The starting design is a 72-residue minibinder directed at a nucleotidyltransferase domain-containing protein from Spirochaetales. All structures are models, and every effect on binding comes from calculation rather than experiment.

Target sequence: MNGSAYVDTEREQAYEALLRERVLSLCAGLPCTIYLFGSRARKQARRSSDFDIGIEGLDAQTFRRLKIALQDWLEESPIPHTIDVIDFSHADPVFVIHVKKDAIIWKKS

Starting design: NEQEEKEKEAAYILRLLKKLRKFEGMTPEEAVAVVVPQLPDDETYEILMSKFKLPPEIRRILKRRRRLRYGQ

Here is the predicted structure of the unmutated complex.
């Protein structure tokens, strides 16, 4: 069992805060809504879990440029986790509706 | 599957070691001390030691600390 004794909750909170700050900075002034979803939003993450980020309201080209910029920044950040960045405007709407049930909103349009 | 999950955990441990060294300025010994409590099972440890290229000093420290943890 990989219980809480082996998880640095302060370190994990710092990673999430740093990621959130960067995503908000990259998206400043854009008409989009940003979600944290998946296991971290449900508070069921393991220490090796990805961050799952959903972005809604951007055209596909702008989304792709932001996704690349975020992934490049992550490589040069202290964060040891990977991210999964999903375009909620162009993903399967059934999937989006489902994951939004437990999502945390980081930015409203 | 369980093997894929253990490989993901090992990959995460390696990334954490590298980030601790690069961004927190930890020595090899300090970085390993952070990750050893997170390697409680032998399978994840063996995957880390066998499937990844570890710097030799990191590998040596991991071996020493793992042995001490189990009363070697």
């Amino acid at each position: 069992m990989n219980g809480s004794a082996y998880v640095d909750t302060e370190r994990e909170q710092a990673y999430e805060a740093l990621l959130r700050e960067r995503v908000l900075s990259l998206c400043a002034g854009l008409p989009c809504t940003i979600y944290l979803f998946g296991s971290r939003a449900r508070k069921q993450a393991r220490r090796s879990s990805d961050f799952d980020i959903g972005i809604e309201g951007l055209d596909a080209q702008t989304f792709r440029r932001l996704k690349i910029a975020l992934q490049d920044w992550l490589e040069e950040s202290p964060i040891p986790h990977t991210i999964d960045v999903i375009d909620f405007s162009h993903a399967d709407p059934v999937f989006v509706i489902h994951v939004k049930k437990d999502a945390i909103i980081w930015k409203k349009s | 599957n369980e093997q894929e999950e253990k490989e993901k955990e090992a990959a995460y441990i390696l990334r954490l070691l590298k980030k601790l060294r690069k961004f927190e300025g930890m020595t090899p010994e300090e970085a390993v001390a952070v990750v050893v409590p997170q390697l409680p099972d032998d399978e994840t440890y063996e995957i880390l030691m066998s499937k990844f290229k570890l710097p030799p000093e990191i590998r040596r420290i991991l071996k020493r600390r793992r042995r001490l943890r189990y009363g070697q």

The binder sits mainly on its first helix. At one end, E9 forms a salt bridge with target R47, and Y12 lies between two target loops, against R47, S48, P80 and H81. Binder R15 and L16 flank target P80, with R15 hydrogen bonding to its backbone. K19 runs along target P78, I79 and P80 and hydrogen bonds to the backbone of L74, E75 and S77. Farther on, binder F23 covers target E76, S77 and P78, while K22 and E24 pair with target E76 and R11, respectively. From the second helix, P37 meets target Y6, and Q38 meets target R47.

Each mutant changes the binder and is compared with the parent sequence, the best design up to that point.

## Mutant 1: F23M/P40N

F23M/P40N is predicted to be harmful. Methionine reaches the same target residues as F23, namely E76, S77 and P78, but a flexible chain may cover them less well than a flat ring. In the binder's loop, N40 gives up proline's faint contact with target R47. Either change could be responsible.

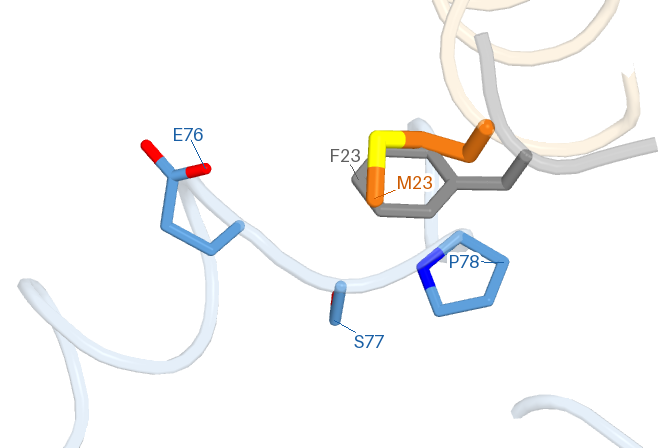
F23M beside target E76, S77 and P78, with the old side chain gray, the new one orange and target residues blue. Here and below, any dashes link polar atoms that lie close in one sampled model; a bond that most other predictions lack is treated as absent in the text.

## Mutant 2: R15K/P40A

With R15K/P40A, predicted binding is reduced. K15 still rests against target P80 but loses the backbone hydrogen bond, perhaps because lysine lacks arginine's reach and broad donor group. A40 also withdraws from target R47, so the cost cannot be assigned to position 15 alone.

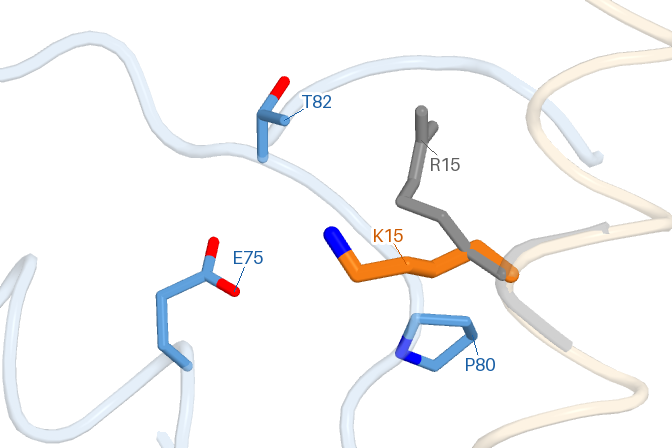
R15K with target E75, P80 and T82.

## Mutant 3: E5L/E9D

E5L/E9D is favored by the calculation and becomes the parent sequence. The shorter acid at position 9 trades a salt bridge with target R47 for one with R46 and adds a hydrogen bond to S48. L5 brushes target R46, where E5 had no lasting contact. Binder K8 now also meets target S48 and pairs with D50. This richer polar network plausibly explains the gain.

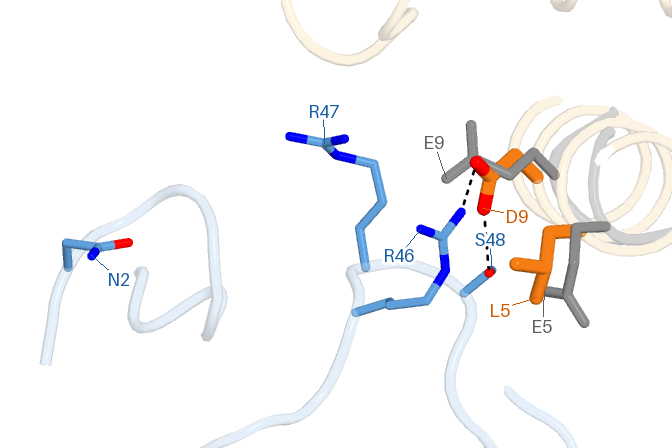
E9D and E5L near target N2, R46, R47 and S48.

## Mutant 4: K22H/F23K

K22H/F23K is predicted to bind far worse, and the model cannot place it reliably. Histidine, shorter and mostly neutral, is a poor substitute for K22 in the salt bridge with target E76. Lysine at 23 replaces the ring over target P78 with a charged chain. Together they probably undo this end of the interface.

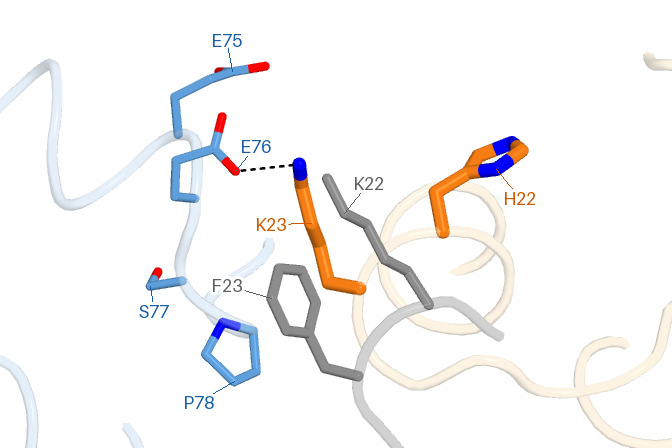
F23K and K22H beside target E75, E76, S77 and P78.

## Mutant 5: K19Y/F23I

The calculation strongly disfavors K19Y/F23I and finds no dependable binding mode. In the parent sequence, K19 offers its amine to the backbone of target L74, E75 and S77, where carbonyls are exposed at a helix end. Tyrosine is unlikely to reproduce that arrangement, and isoleucine may cover target P78 less fully than F23.

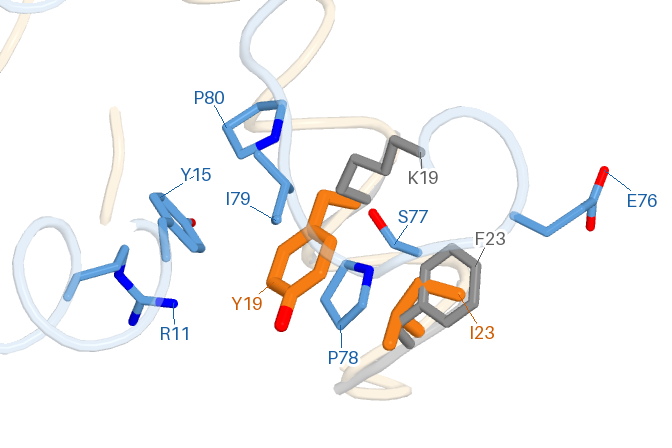
K19Y and F23I, laid onto the earlier design's pose, near target R11, Y15 and E76 through P80.

## Mutant 6: Y12F/P37K

Predicted binding is improved by Y12F/P37K, and both changes are carried forward. F12 keeps tyrosine's contacts with target R47, S48, P80 and H81, suggesting that the ring matters and the hydroxyl is dispensable. K37 grazes target Y6, which P37 no longer touched steadily, and binder D9 settles against target R47. The contribution of each change remains unresolved.

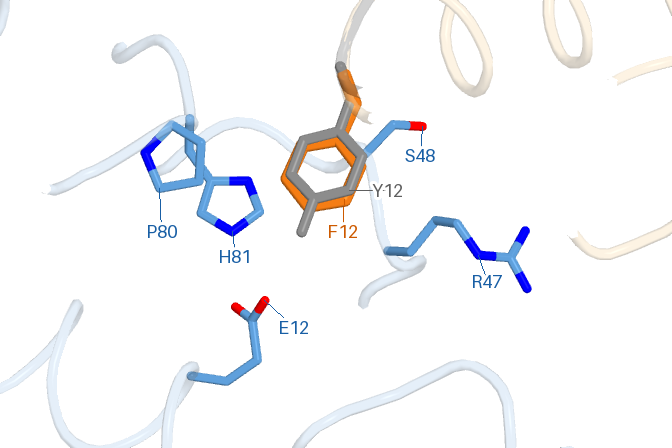
Y12F among target E12, R47, S48, P80 and H81.

## Mutant 7: K8Y/D9S

K8Y/D9S underperforms badly in silico, leaving its placement uncertain. By now D9 bridges target R46 and R47 and hydrogen bonds to S48. Serine can form hydrogen bonds but has no charge to offer the arginines, the likely problem. Tyrosine also adds bulk where K8 only skimmed target S48.

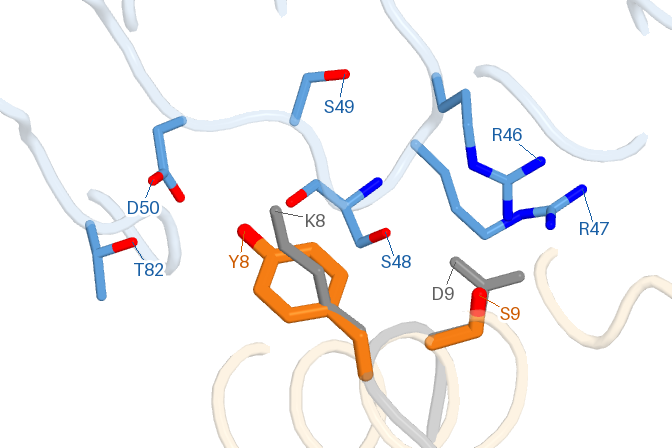
D9S and K8Y, laid onto the earlier design's pose, near target R46 through D50 and T82.

## Mutant 8: K8G/L16I

K8G/L16I is predicted to be very harmful, although the contacts change little. G8 remains marginally in touch with target S48, I16 still meets target P80, and binder D9 loses its close fit against target R47. Glycine may loosen the helix, and isoleucine's branch near the backbone may fit less well than leucine's shape.

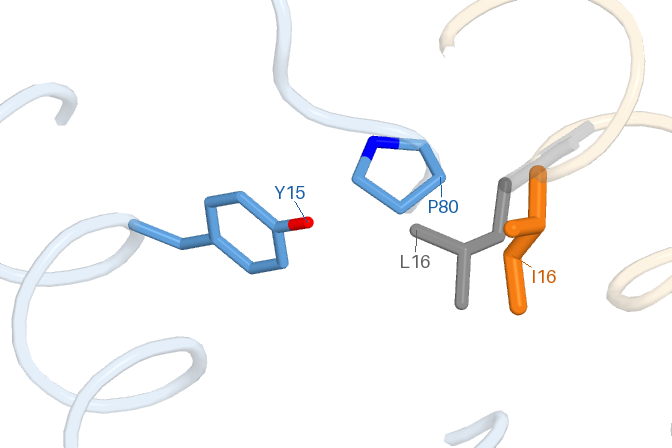
L16I beside target Y15 and P80.

## Mutant 9: K37W/P40Q

K37W/P40Q leaves predicted binding essentially unchanged, and the parent sequence is retained. Tryptophan, despite its size, touches target Y6 as lightly as lysine did. Q40 contacts Y6, whereas P40 lay against target R47, and binder D41 gains a salt bridge with R47. This edge appears able to exchange contacts at little net cost.

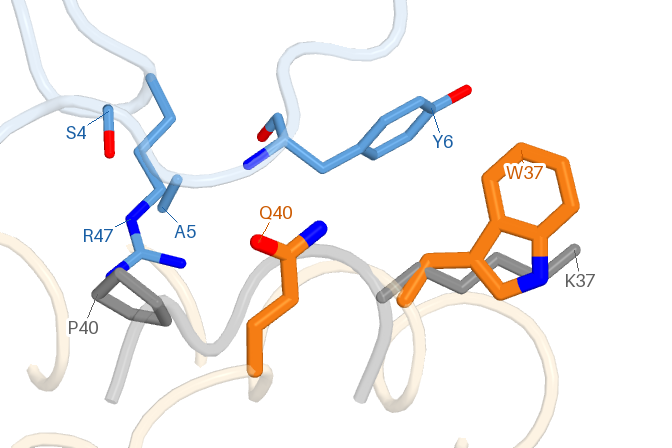
P40Q and K37W near target S4, A5, Y6 and R47.

## Mutant 10: D9Y/K19N

For D9Y/K19N, predicted binding is sharply reduced, with no trustworthy model of the complex. Tyrosine removes the negative charge facing target R46 and R47. Asparagine is probably too short to follow K19 past target P78 to the backbone of L74, E75 and S77. Either loss might suffice.

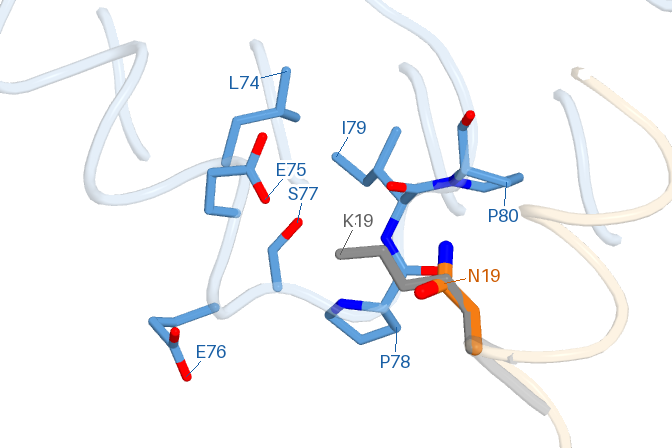
K19N, laid onto the earlier design's pose, beside target L74 through P80.

## Mutant 11: L16I/E24Q

L16I/E24Q is strongly disfavored by the calculation. Neutral Q24 loses the salt bridge with target R11. I16 maintains contact with target P80, but binder D9 again loses its snug contact with R47 of the target. That loss accompanies both L16I mutants, hinting that isoleucine disturbs the seating of the helix, although the change is never tested alone.

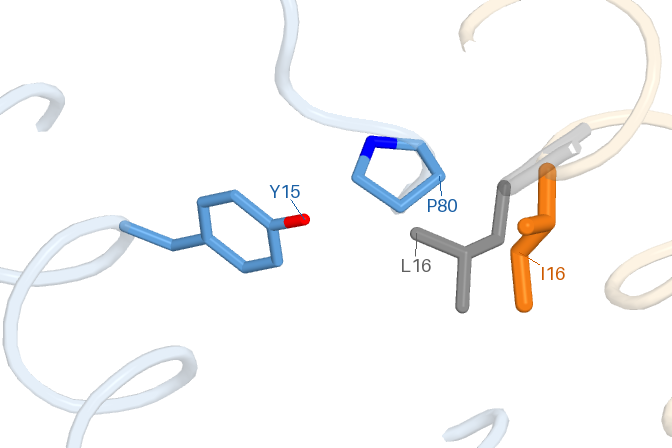
L16I with target Y15 and P80.

## Mutant 12: K8E/F12V

K8E/F12V is predicted to bind much worse, and no reliable docking emerges. Valine is probably too small to span target R47, S48, P80 and H81 as F12 does. K8 made only a slight contact with target S48, but reversing its charge may bring repulsion from nearby target D50.

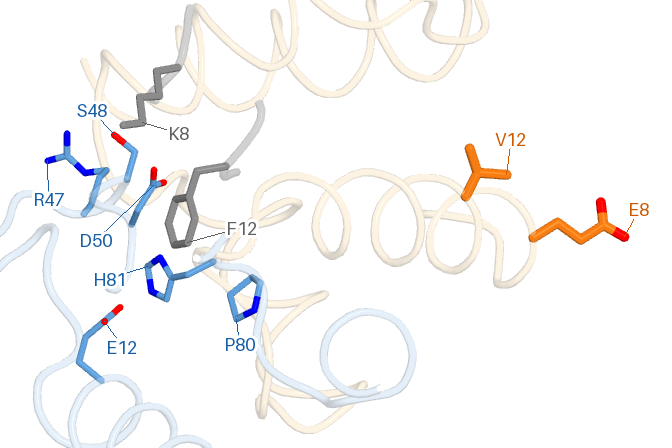
F12V and K8E, laid onto the earlier design's pose, near target E12, R47, S48, D50, P80 and H81.

## Mutant 13: A11G/L17F

A11G/L17F outperforms the parent sequence in silico and replaces it. Neither position in the first helix has a persistent target contact before or after the change, so the contacts do not explain the gain. An adjustment within the binder's own fold is possible.

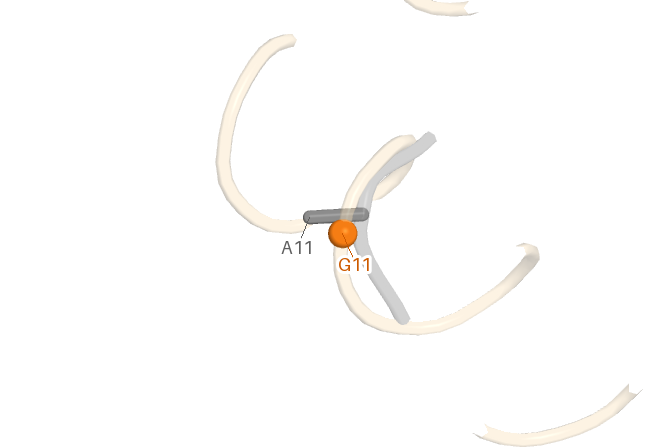
A11G, with no target residue close enough to be drawn.

## Mutant 14: Q38E/S50E

Q38E/S50E is disfavored by the calculation. E38 replaces glutamine's hydrogen bonds to target R47 with a salt bridge, but binder D9 loses both its salt bridge and its close contact with that arginine. The two acids may be competing for one partner. Position 50, in the binder's third helix, stays clear of the target, and closer contact between binder K8 and target S48 does not compensate.

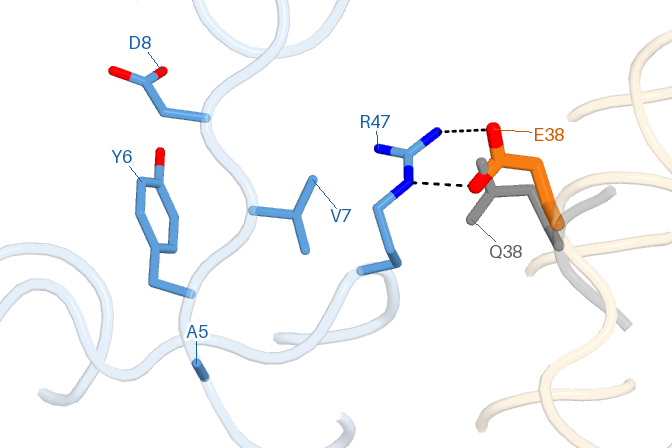
Q38E near target A5 through D8 and R47.

## Mutant 15: Q38E/P55N

Q38E/P55N is also predicted to be harmful. E38 lies against target R47 and pairs with it, again at the expense of binder D9. Loop position 55 makes no stable target contact as either residue. The same pattern with a different accompanying change points to Q38E as the likely cause.

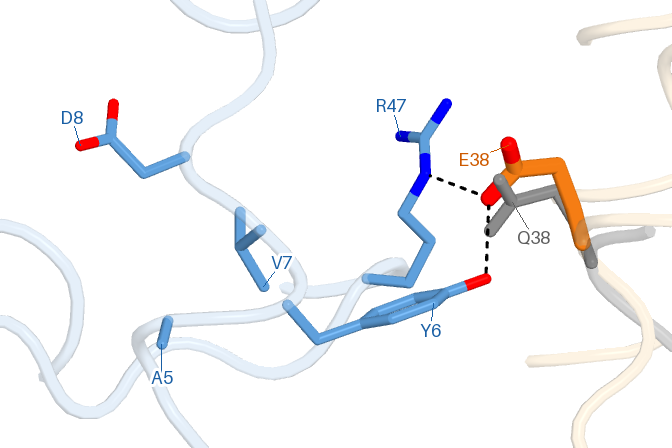
Q38E with target A5, Y6, V7, D8 and R47.

## Mutant 16: F12L/R15L

Predicted binding falls steeply with F12L/R15L, and the binder's position becomes uncertain. L12 is hydrophobic but lacks the flat face that F12 presents between target R47 and P80. L15 cannot provide arginine's hydrogen bond to the P80 backbone. Nonpolar bulk alone seems insufficient around this proline.

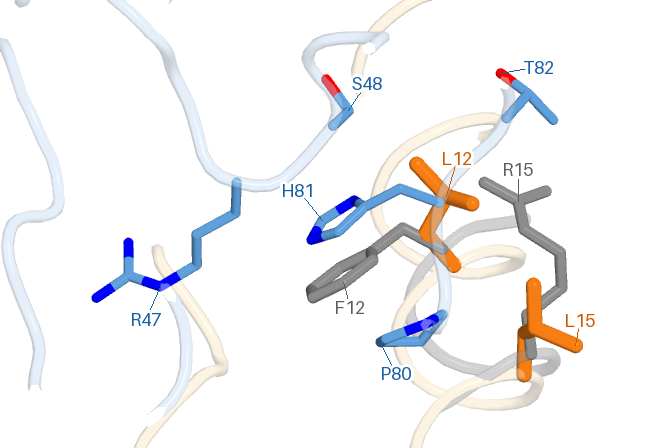
F12L and R15L near target R47, S48, P80, H81 and T82.

## Mutant 17: F12I/P40Y

F12I/P40Y underperforms by a wide margin in silico. I12 retains target S48, P80 and H81 but loses R47. Y40 only brushes target M1 and R47, where proline sat closely against the arginine, and binder Q38 loses a hydrogen bond to it. Binder K8 and K19 gain backbone hydrogen bonds to target S48 and I79, respectively, yet these apparently cannot offset the weakened hold on R47.

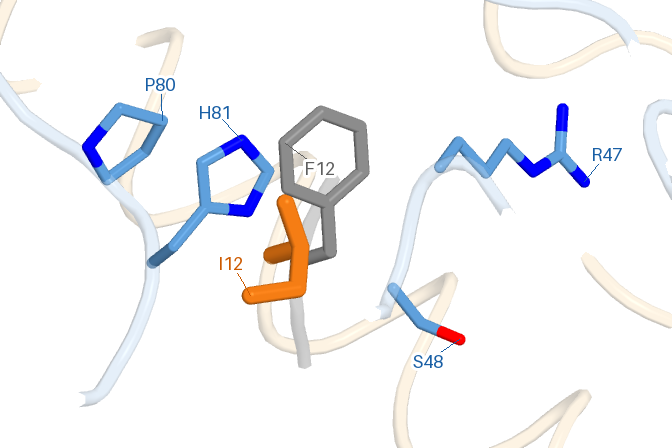
F12I among target R47, S48, P80 and H81.

## Mutant 18: F12E/K19L

The calculation heavily disfavors F12E/K19L and yields no credible bound arrangement. Glutamate might attract target R47, but it cannot replace the ring's broad contact with P80 and H81. Leucine preserves some of K19's nonpolar character while removing the amine that bonds to the backbone of target L74, E75 and S77.

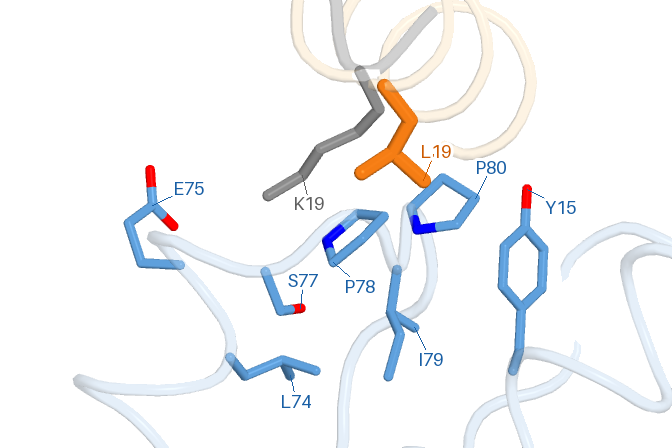
K19L, laid onto the earlier design's pose, near target Y15, L74, E75 and S77 through P80.

## Mutant 19: L20A/E24S

L20A/E24S is predicted to bind far worse. Both smaller side chains withdraw from target R11, removing L20's light touch and E24's salt bridge. Binder Q38 also loses a hydrogen bond to target R47. Together with the E24Q mutant, this suggests that the negative charge at 24 matters.

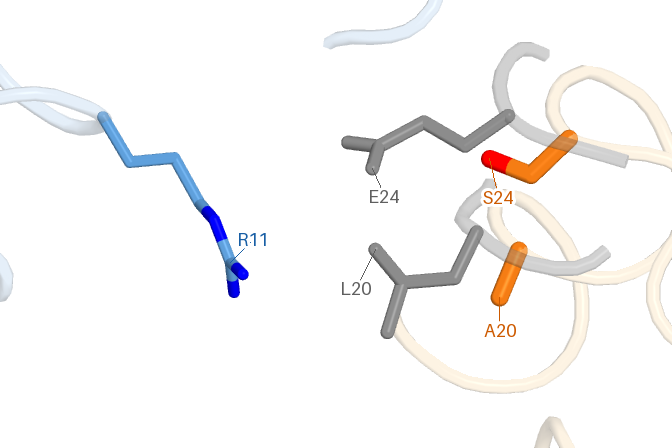
E24S and L20A beside target R11.

## The resulting design

The best design overall is mutant 13, which carries E5L/E9D/A11G/Y12F/L17F/P37K. It is predicted to bind far better than the starting design, and its interface is modelled with confidence.

Final design: NEQELKEKDAGFILRLFKKLRKFEGMTPEEAVAVVVKQLPDDETYEILMSKFKLPPEIRRILKRRRRLRYGQ

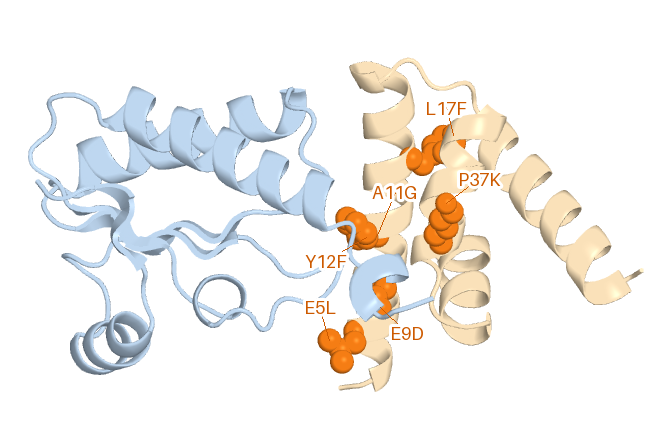
The final complex, with the target pale blue, the binder pale orange and side chains that differ from the start shown as orange spheres.

Because the changes come in pairs, preferences at single positions remain inferences. The predictions favor a helix that holds two target loops at once. The loop containing target R46, R47 and S48 suits a short acid at binder position 9, with lysine at 8 to pair with target D50. Neutral glutamine at 38 and proline at 40 support target R47. Between the loops, position 12 calls for an aromatic ring, with phenylalanine in the best design.

Along target L74 to P80, the predictions favor arginine at binder position 15 and lysine at 19, long donors that reach the target backbone, together with leucine at 16 and phenylalanine at 23 against the prolines. Lysine at 22 and glutamate at 24 complement target E76 and R11. Positions 37 and 40 appear to allow some variation.

The calculations argue against aliphatic or acidic residues at 12, isoleucine at 16, replacing the donors at 15 and 19, and removing the charges at 9 and 24. They also discourage an acid at 38, whose new salt bridge with target R47 comes at the cost of an existing one.